Mutating a nanobody against YoeB

The surface this nanobody covers on YoeB, a putative bacterial mRNA interferase, combines strands, short stretches of helix and several loops, including one near the C-terminus. Hydrophobic side chains lie among lysines, arginines and exposed backbone.

Target sequence: MTNSHKWTRIAWSDYQYWCYRSRKTQIFINQLIKNAEKTPTNGLGKPEKLVGSLTGLWSRKIDTTNRLIYAVKEGHLIIISCRYHLKPRVSFMSPPRFRN

Starting nanobody: QVQLVETGGGLVQPGGSLRLSCAASGFIRNVLMDGWARQVPGKGLEWVSRIIEDLGEDYQDSVKGRFTISRDNAKSTVYLQMNSLKPEDTAVYYCAKLVPAGNSIRTLWGQGTQVTVSS

In silico complex, binder last:
Amino acid sequence: MTNSHKWTRIAWSDYQYWCYRSRKTQIFINQLIKNAEKTPTNGLGKPEKLVGSLTGLWSRKIDTTNRLIYAVKEGHLIIISCRYHLKPRVSFMSPPRFRN
Amino acid sequence: QVQLVETGGGLVQPGGSLRLSCAASGFIRNVLMDGWARQVPGKGLEWVSRIIEDLGEDYQDSVKGRFTISRDNAKSTVYLQMNSLKPEDTAVYYCAKLVPAGNSIRTLWGQGTQVTVSS
Repeated sequence: MTNSHKWTRIAWSDYQYWCYRSRKTQIFINQLIKNAEKTPTNGLGKPEKLVGSLTGLWSRKIDTTNRLIYAVKEGHLIIISCRYHLKPRVSFMSPPRFRN
Repeated sequence: QVQLVETGGGLVQPGGSLRLSCAASGFIRNVLMDGWARQVPGKGLEWVSRIIEDLGEDYQDSVKGRFTISRDNAKSTVYLQMNSLKPEDTAVYYCAKLVPAGNSIRTLWGQGTQVTVSS
């Protein structure tokens, strides 16, 4: 059972950005994190298991532009990002050796 | 632009060990995650291991207990210690860094280093 979370430095900076920019978004991010602590792979924000180089990480939709990206660890979540759009093509791009 | 360069690949017998290194040519701001992926012959690219800042490491099930990822920030270098190597570990290994780019997230890749585990 997961009941706590930790922030990367970048995710915390993203969260602070939302605190100043949009209280509605900040509140929704809080709801997403709380839901993810209780049910890491199911629930709010259309949870999606990531693939490729990001296999094993999870994504939830904040809005059309922004995603909550997190790792599920024993006893806690690691919040990796909560501002940027994850572009699947960029995440799955082959290394230069196999380009394209 | 910053380049990532892998070293340490080679030919090794089953049960042997190798240590891969990934050096960055310059400073990279706001790295979300460092990691290793591999391209097994005839298969797609698969994740091997990652470090999420100083908050934890993660490993693919098939390498847990055998591989160890580490980072030396003073040298801007990420390592993958591979022990108890098996023929199925044969692959091109790539280091990767996940970074913000504008309003998205992108992966910076190294050039790859060949690891061959064979009698």

Numbering runs sequentially along each chain, without an antibody scheme. The nanobody's binding loops CDR1 and CDR2 cover the region around target R9, I10, L57, K73 and I80. CDR3 reaches target L54 and Y84 to L86, while the framework meets target T55 and P95.

Every structure and every effect on binding described here comes from computation, and none has been measured. Each round mutates the best design so far, called the template.

Round 1. R50Y and E53L, both in CDR2, are predicted to be strongly deleterious. In the template, R50 hydrogen-bonds to the backbone of target S53 and T55, and E53 forms a salt bridge with target R9. The mutant cannot be placed reliably on YoeB, so there are no new contacts to show which change matters.

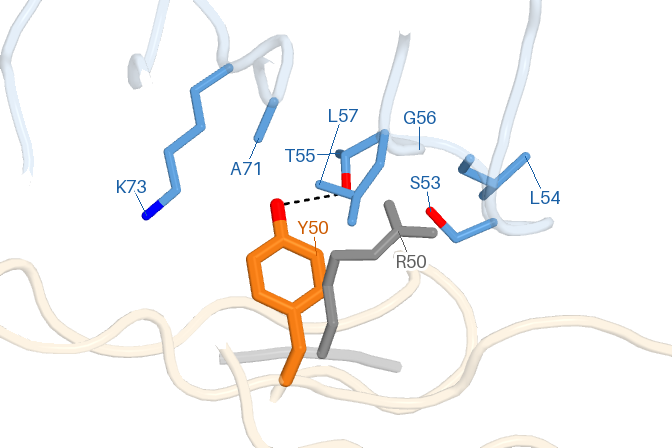
R50Y beside target S53, T55 and L57, with the old side chain gray, the new one orange and target residues blue. These views use one predicted model apiece and draw its polar contacts as dashes; some don't hold up in repeat predictions, and the text doesn't count them.

Round 2. Pairing N30F in CDR1 with G102D in CDR3 is predicted to be deleterious. The phenylalanine keeps the asparagine's contact with target I10 and also reaches R9, while the aspartate gives up a faint contact with target Y84. Framework W109 loses its hydrogen bond to the backbone of target M93, a loss that may outweigh the added packing.

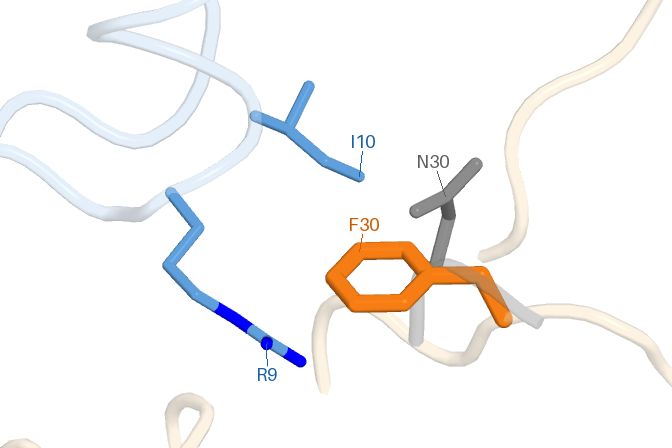
N30F with target R9 and I10.

Round 3. The CDR3 mutations S104A and R106Q are predicted to be beneficial. Where serine only grazes the target, alanine rests against its H85 and K87. Glutamine hydrogen-bonds to target K87, replacing an arginine with no stable partner, and binder I105 gains a backbone hydrogen bond to the same lysine. Removing a positive charge near it may let the loop settle closer. Both mutations enter the template.

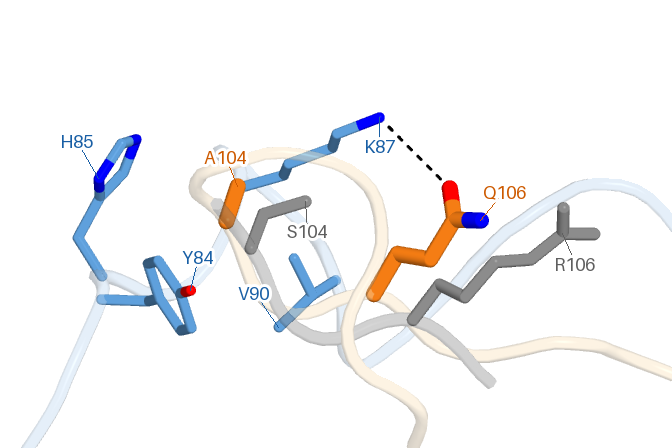
S104A and R106Q near target Y84, H85 and K87.

Round 4. For E53Y in CDR2 with A104Q in CDR3, the prediction is strongly deleterious. Tyrosine merely brushes target T8 and R9, losing the glutamate's salt bridge and its hydrogen bonds to the backbone of target R9 and I10. The glutamine still meets target K87, but no longer H85.

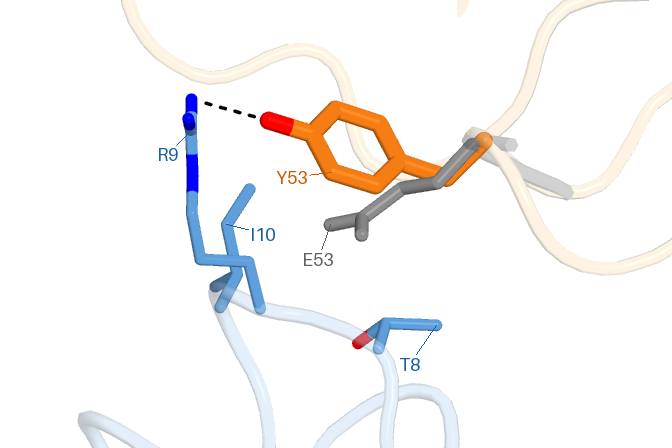
E53Y beside target T8, R9 and I10.

Round 5. On its own, E53Y is also predicted to be strongly deleterious. The salt bridge and hydrogen bonds vanish again, and binder R50 again lets go of the backbone of target S53. This mutation is enough for a large loss without A104Q, probably because a bulky, neutral ring cannot replace a carboxylate beside target R9.

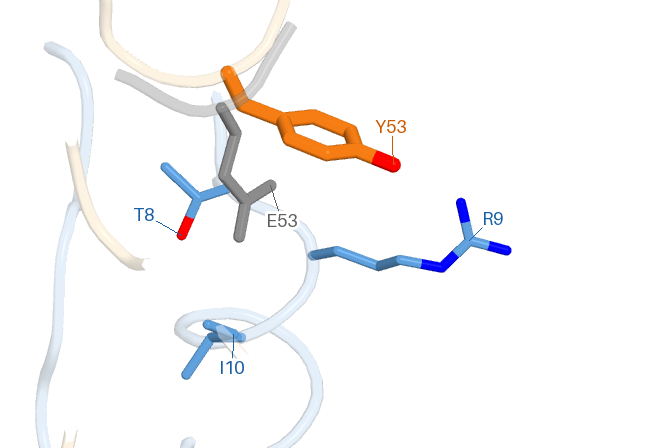
The single mutation E53Y, with target T8, R9 and I10.

Round 6. G102A and N103D, neighbors in CDR3, are predicted to be neutral. Alanine loses the glycine's slight contact with target Y84, while aspartate lies against that ring as asparagine does. Binder Q106 loses its hydrogen bond to target K87, but binder W109 gains one to the backbone of target S91, perhaps an even trade. The template stays.

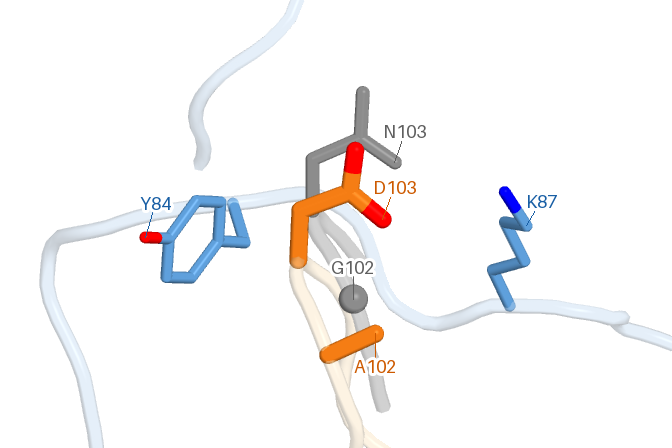
N103D and G102A near target Y84 and K87.

Round 7. Together, R50I and L55T in CDR2 are predicted to be deleterious. Isoleucine touches target T55 but cannot make the arginine's hydrogen bonds. The smaller, more polar threonine gives up most of the leucine's packing against target T8 and I78, and the nanobody changes position. Either mutation could be responsible.

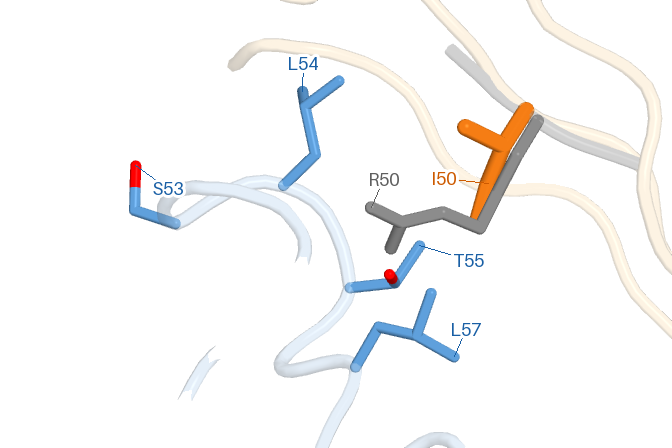
R50I beside target S53, L54, T55 and L57.

Round 8. V31I in CDR1 with R50V in CDR2 gives a neutral prediction. Either side chain at binder position 31 only skims target I10. V50 loses the arginine's hydrogen bonds, but it and framework W47 now lean on target L54, so hydrophobic contact may compensate. R50 looks replaceable, which casts some suspicion on L55T in the previous round. Neither mutation is kept.

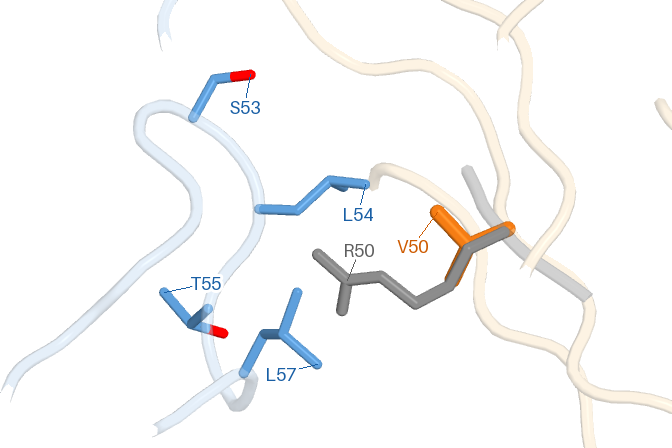
R50V with target S53, L54, T55 and L57.

Round 9. E53V in CDR2 and G102A in CDR3 are predicted to be deleterious. Valine fits against target T8, R9 and I10 without the glutamate's salt bridge or hydrogen bonds, and the nanobody moves, losing contacts with target L57 and I78. Alanine, like glycine, hardly reaches target Y84, making E53V the likelier cause.

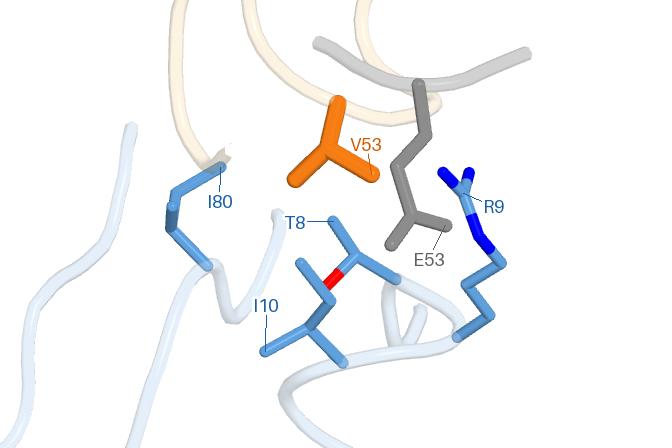
E53V among target T8, R9, I10 and I80.

Round 10. Combining L32D in CDR1 with R50K in CDR2 is predicted to be deleterious. Binder position 32 trades a hydrophobic contact with target I10 for a charge against target I80, probably an unfavorable setting for aspartate. Lysine keeps the hydrogen bond to the backbone of target T55 but not S53, and the nanobody sits differently.

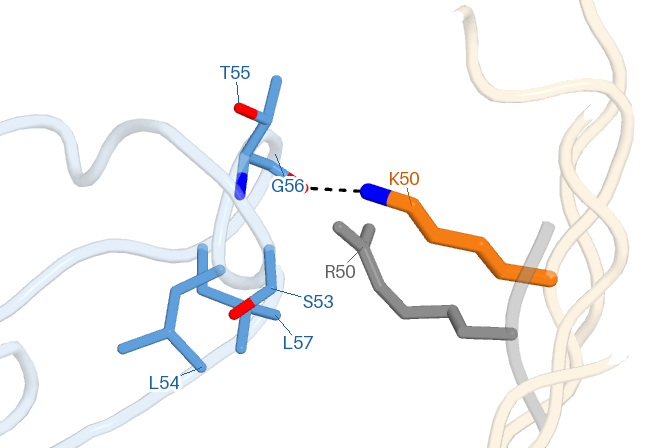
R50K alongside target residues S53 to L57.

Round 11. The CDR2 pair E53K and E57D is predicted to be strongly deleterious. Lysine puts a positive charge close to target R9, turning a salt bridge into likely repulsion. The shorter D57 loses only a marginal contact with target K73, so the charge reversal is the more plausible explanation.

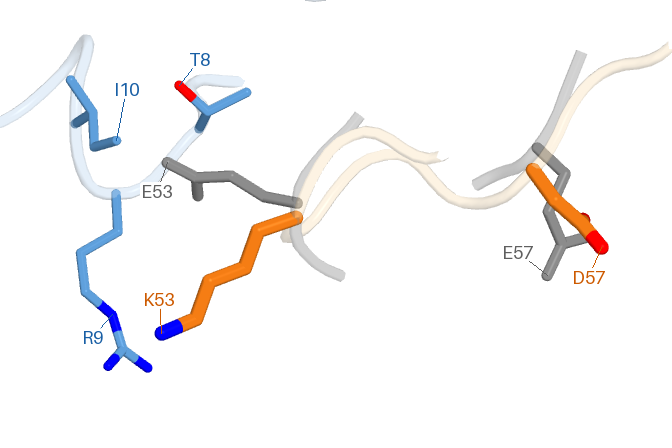
E53K and E57D, shown with target T8, R9 and I10.

Round 12. D58E in CDR2 and T107L in CDR3 are predicted to be beneficial. The longer acid preserves the salt bridge with target K73. Leucine makes firm contact with target V90, where threonine only brushes target S53, V90 and S91. Better hydrophobic packing is a reasonable explanation, though neither mutation is tested alone. Both join the template.

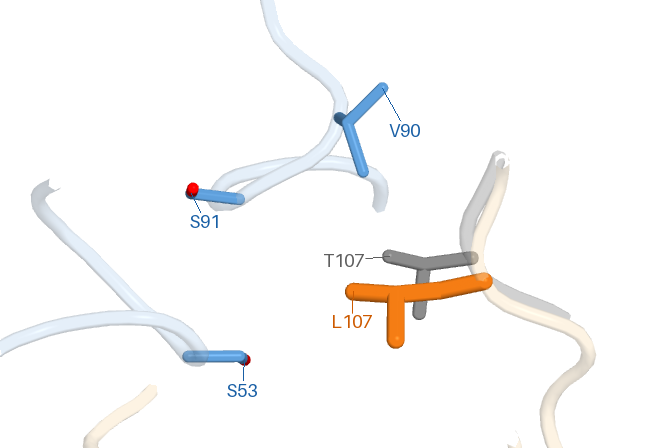
T107L near target S53, V90 and S91.

Round 13. With V31T in CDR1 and L107Y in CDR3, the predicted effect is strongly deleterious. Binder position 31 stays at the fringe of target I10. Tyrosine leaves the leucine's partner, target V90, for target S53, L54 and F92, and hydrogen-bonds to the S53 backbone. Binder N103 loses its backbone bond to target H85, but the contacts do not explain so large a drop.

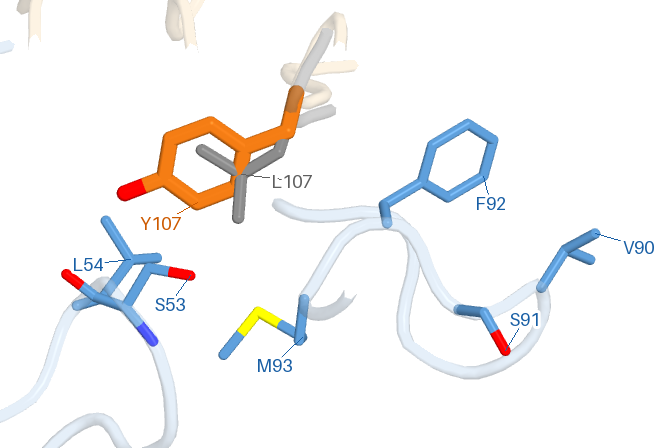
L107Y among target S53, L54, V90 and F92.

Round 14. L32M in CDR1 plus L98A in CDR3 is predicted to be deleterious. Methionine meets target L54 and I80 in place of I10. Alanine seems too short to keep the contact that L98 makes with target L54. Either change to this hydrophobic packing could account for the result.

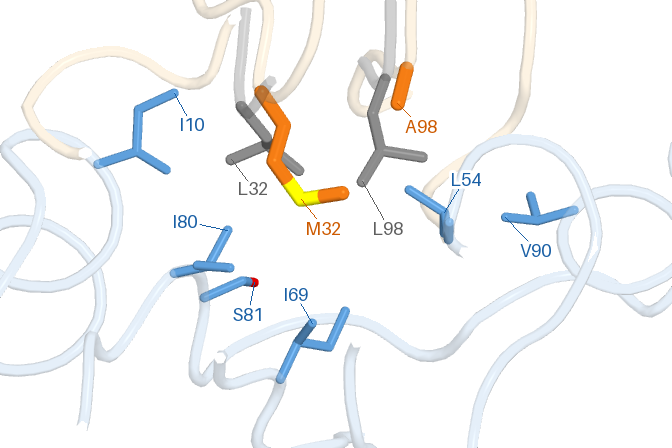
L32M and L98A with target I10, L54 and I80.

Round 15. The single CDR3 mutation N103G is predicted to be beneficial. The asparagine's backbone hydrogen bond to target H85 goes, and glycine only grazes target Y84 and H85. Meanwhile binder Q106 regains contact with target K87, and binder L32 reaches target S81. Glycine's flexibility may help the rest of the loop fit. The template takes on N103G.

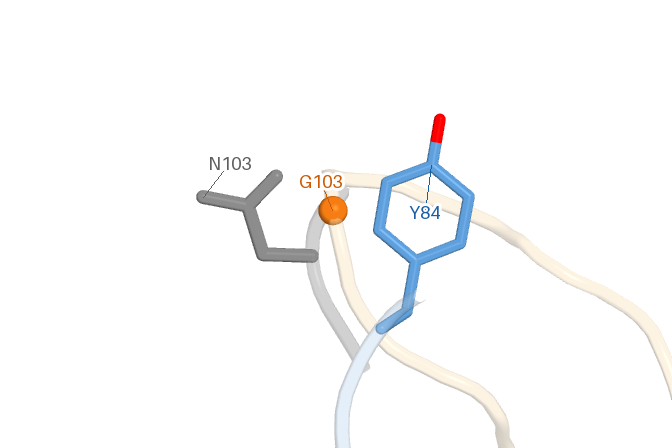
N103G beside target Y84.

Round 16. E53D in CDR2 and G103T in CDR3 are predicted to be deleterious. Aspartate keeps the glutamate's contacts and makes a salt bridge with target R9 that the current template lacks, while threonine adds hydrogen bonding to target H85. These local gains leave the result unexplained. The cost may lie elsewhere, as binder I52 leaves target I78 and binder E57 loses a backbone hydrogen bond to target K73.

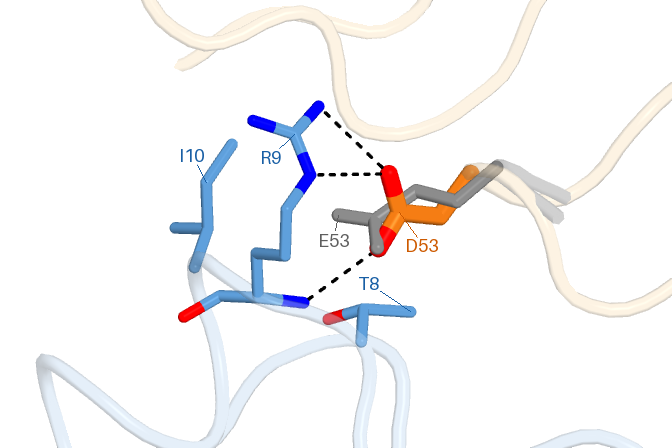
E53D next to target T8, R9 and I10.

Round 17. By itself, I52S in CDR2 is predicted to be strongly deleterious. Isoleucine nestles against I78 and I80 on a target strand, whereas the small, polar serine holds no lasting contact. Neighboring binder E53 also loses its hydrogen bond to the backbone of target R9, suggesting that I52 both covers a hydrophobic patch and positions the loop.

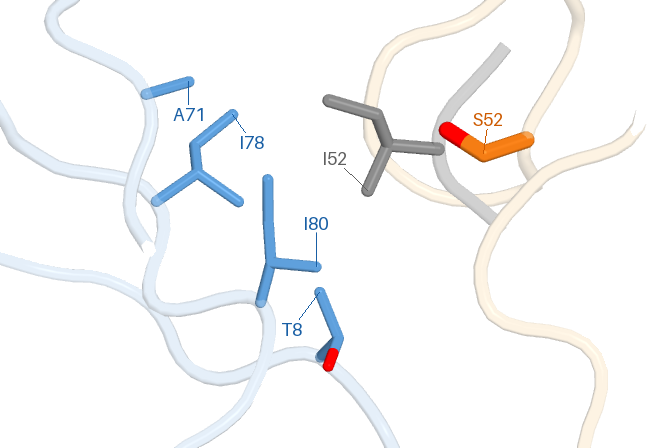
I52S with target T8, A71, I78 and I80.

Round 18. For L98W and L107V, both in CDR3, the prediction is strongly deleterious. Tryptophan keeps contact with target L54 and adds S53, while valine loses the leucine's contact, now with target F92. Binder I105 also loses its packing against target Y84 and its backbone bond to target H85. Redistributing bulk here may pull the loop out of place.

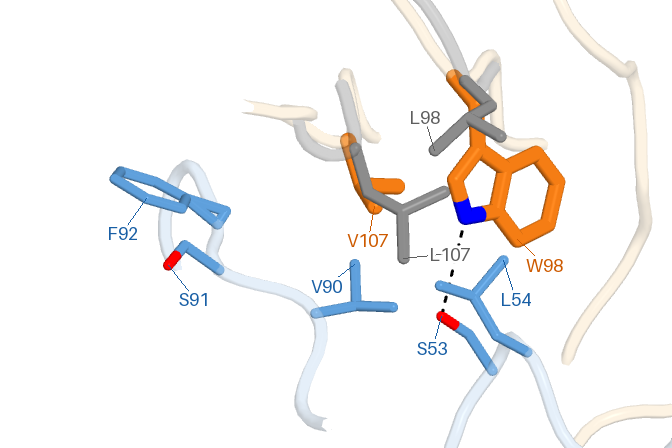
L98W and L107V near target S53, L54 and F92.

Round 19. L32I in CDR1 and L107E in CDR3 are predicted to be deleterious. Isoleucine stays on target I10 and swaps target S81 for I80. Glutamate hydrogen-bonds to target S53 but abandons target F92, and that polar bond may be a poor substitute for hydrophobic contact.

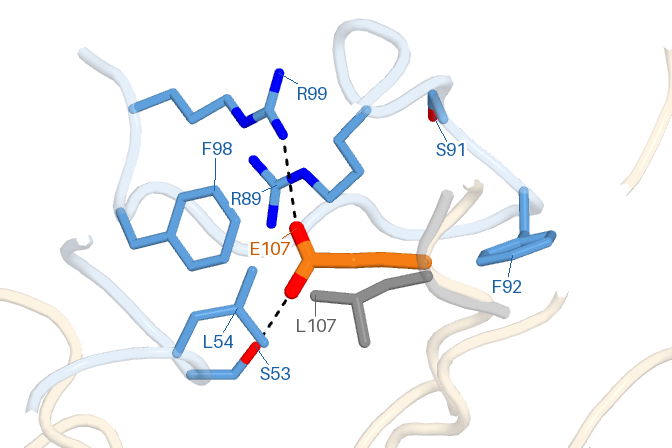
L107E with target S53, L54, S91 and F92.

The best design overall is the template from round 15, which carries D58E, N103G, S104A, R106Q and T107L. It is predicted to bind far better than the starting nanobody, and its interface is modelled with confidence.

Final nanobody: QVQLVETGGGLVQPGGSLRLSCAASGFIRNVLMDGWARQVPGKGLEWVSRIIEDLGEEYQDSVKGRFTISRDNAKSTVYLQMNSLKPEDTAVYYCAKLVPAGGAIQLLWGQGTQVTVSS

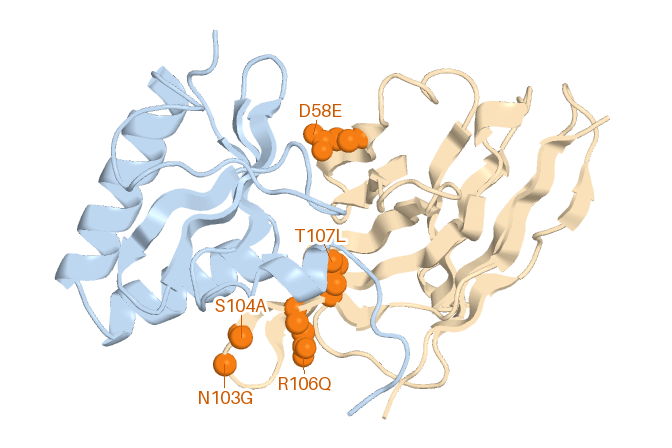
The final complex, with YoeB pale blue, the nanobody pale orange and the side chains that differ from the start as orange spheres.

What does YoeB want from a binder? The predictions most clearly favor a hydrophobic side chain at binder position 52, covering target I78 and I80, next to a glutamate at 53, facing target R9. A single mutation at either carries a large predicted cost. Every variant that replaces E53 fares worse, although aspartate is tried only alongside another change. Nearby, either acid at binder position 58 pairs with target K73.

In CDR3, the predictions favor glycine at 103, alanine at 104 together with neutral glutamine at 106, and leucine at 107 near target V90 and F92. In this setting, binder I105 pairs its backbone with target H85 and K87. Only the glycine's benefit is isolated. Paired mutations also support keeping the binder's leucines at 32, 55 and 98, while position 50 appears to accept valine as well as arginine. Framework W47 and W109 contact the target but remain untested.

The predictions argue against a small polar residue at binder position 52, an aromatic or positive one at 53 and, more tentatively, tyrosine, valine or glutamate at 107. Extra contacts at a mutated residue are a poor guide on their own, and the favored designs keep the CDR2 anchors in place while fitting CDR3 along the target's loop.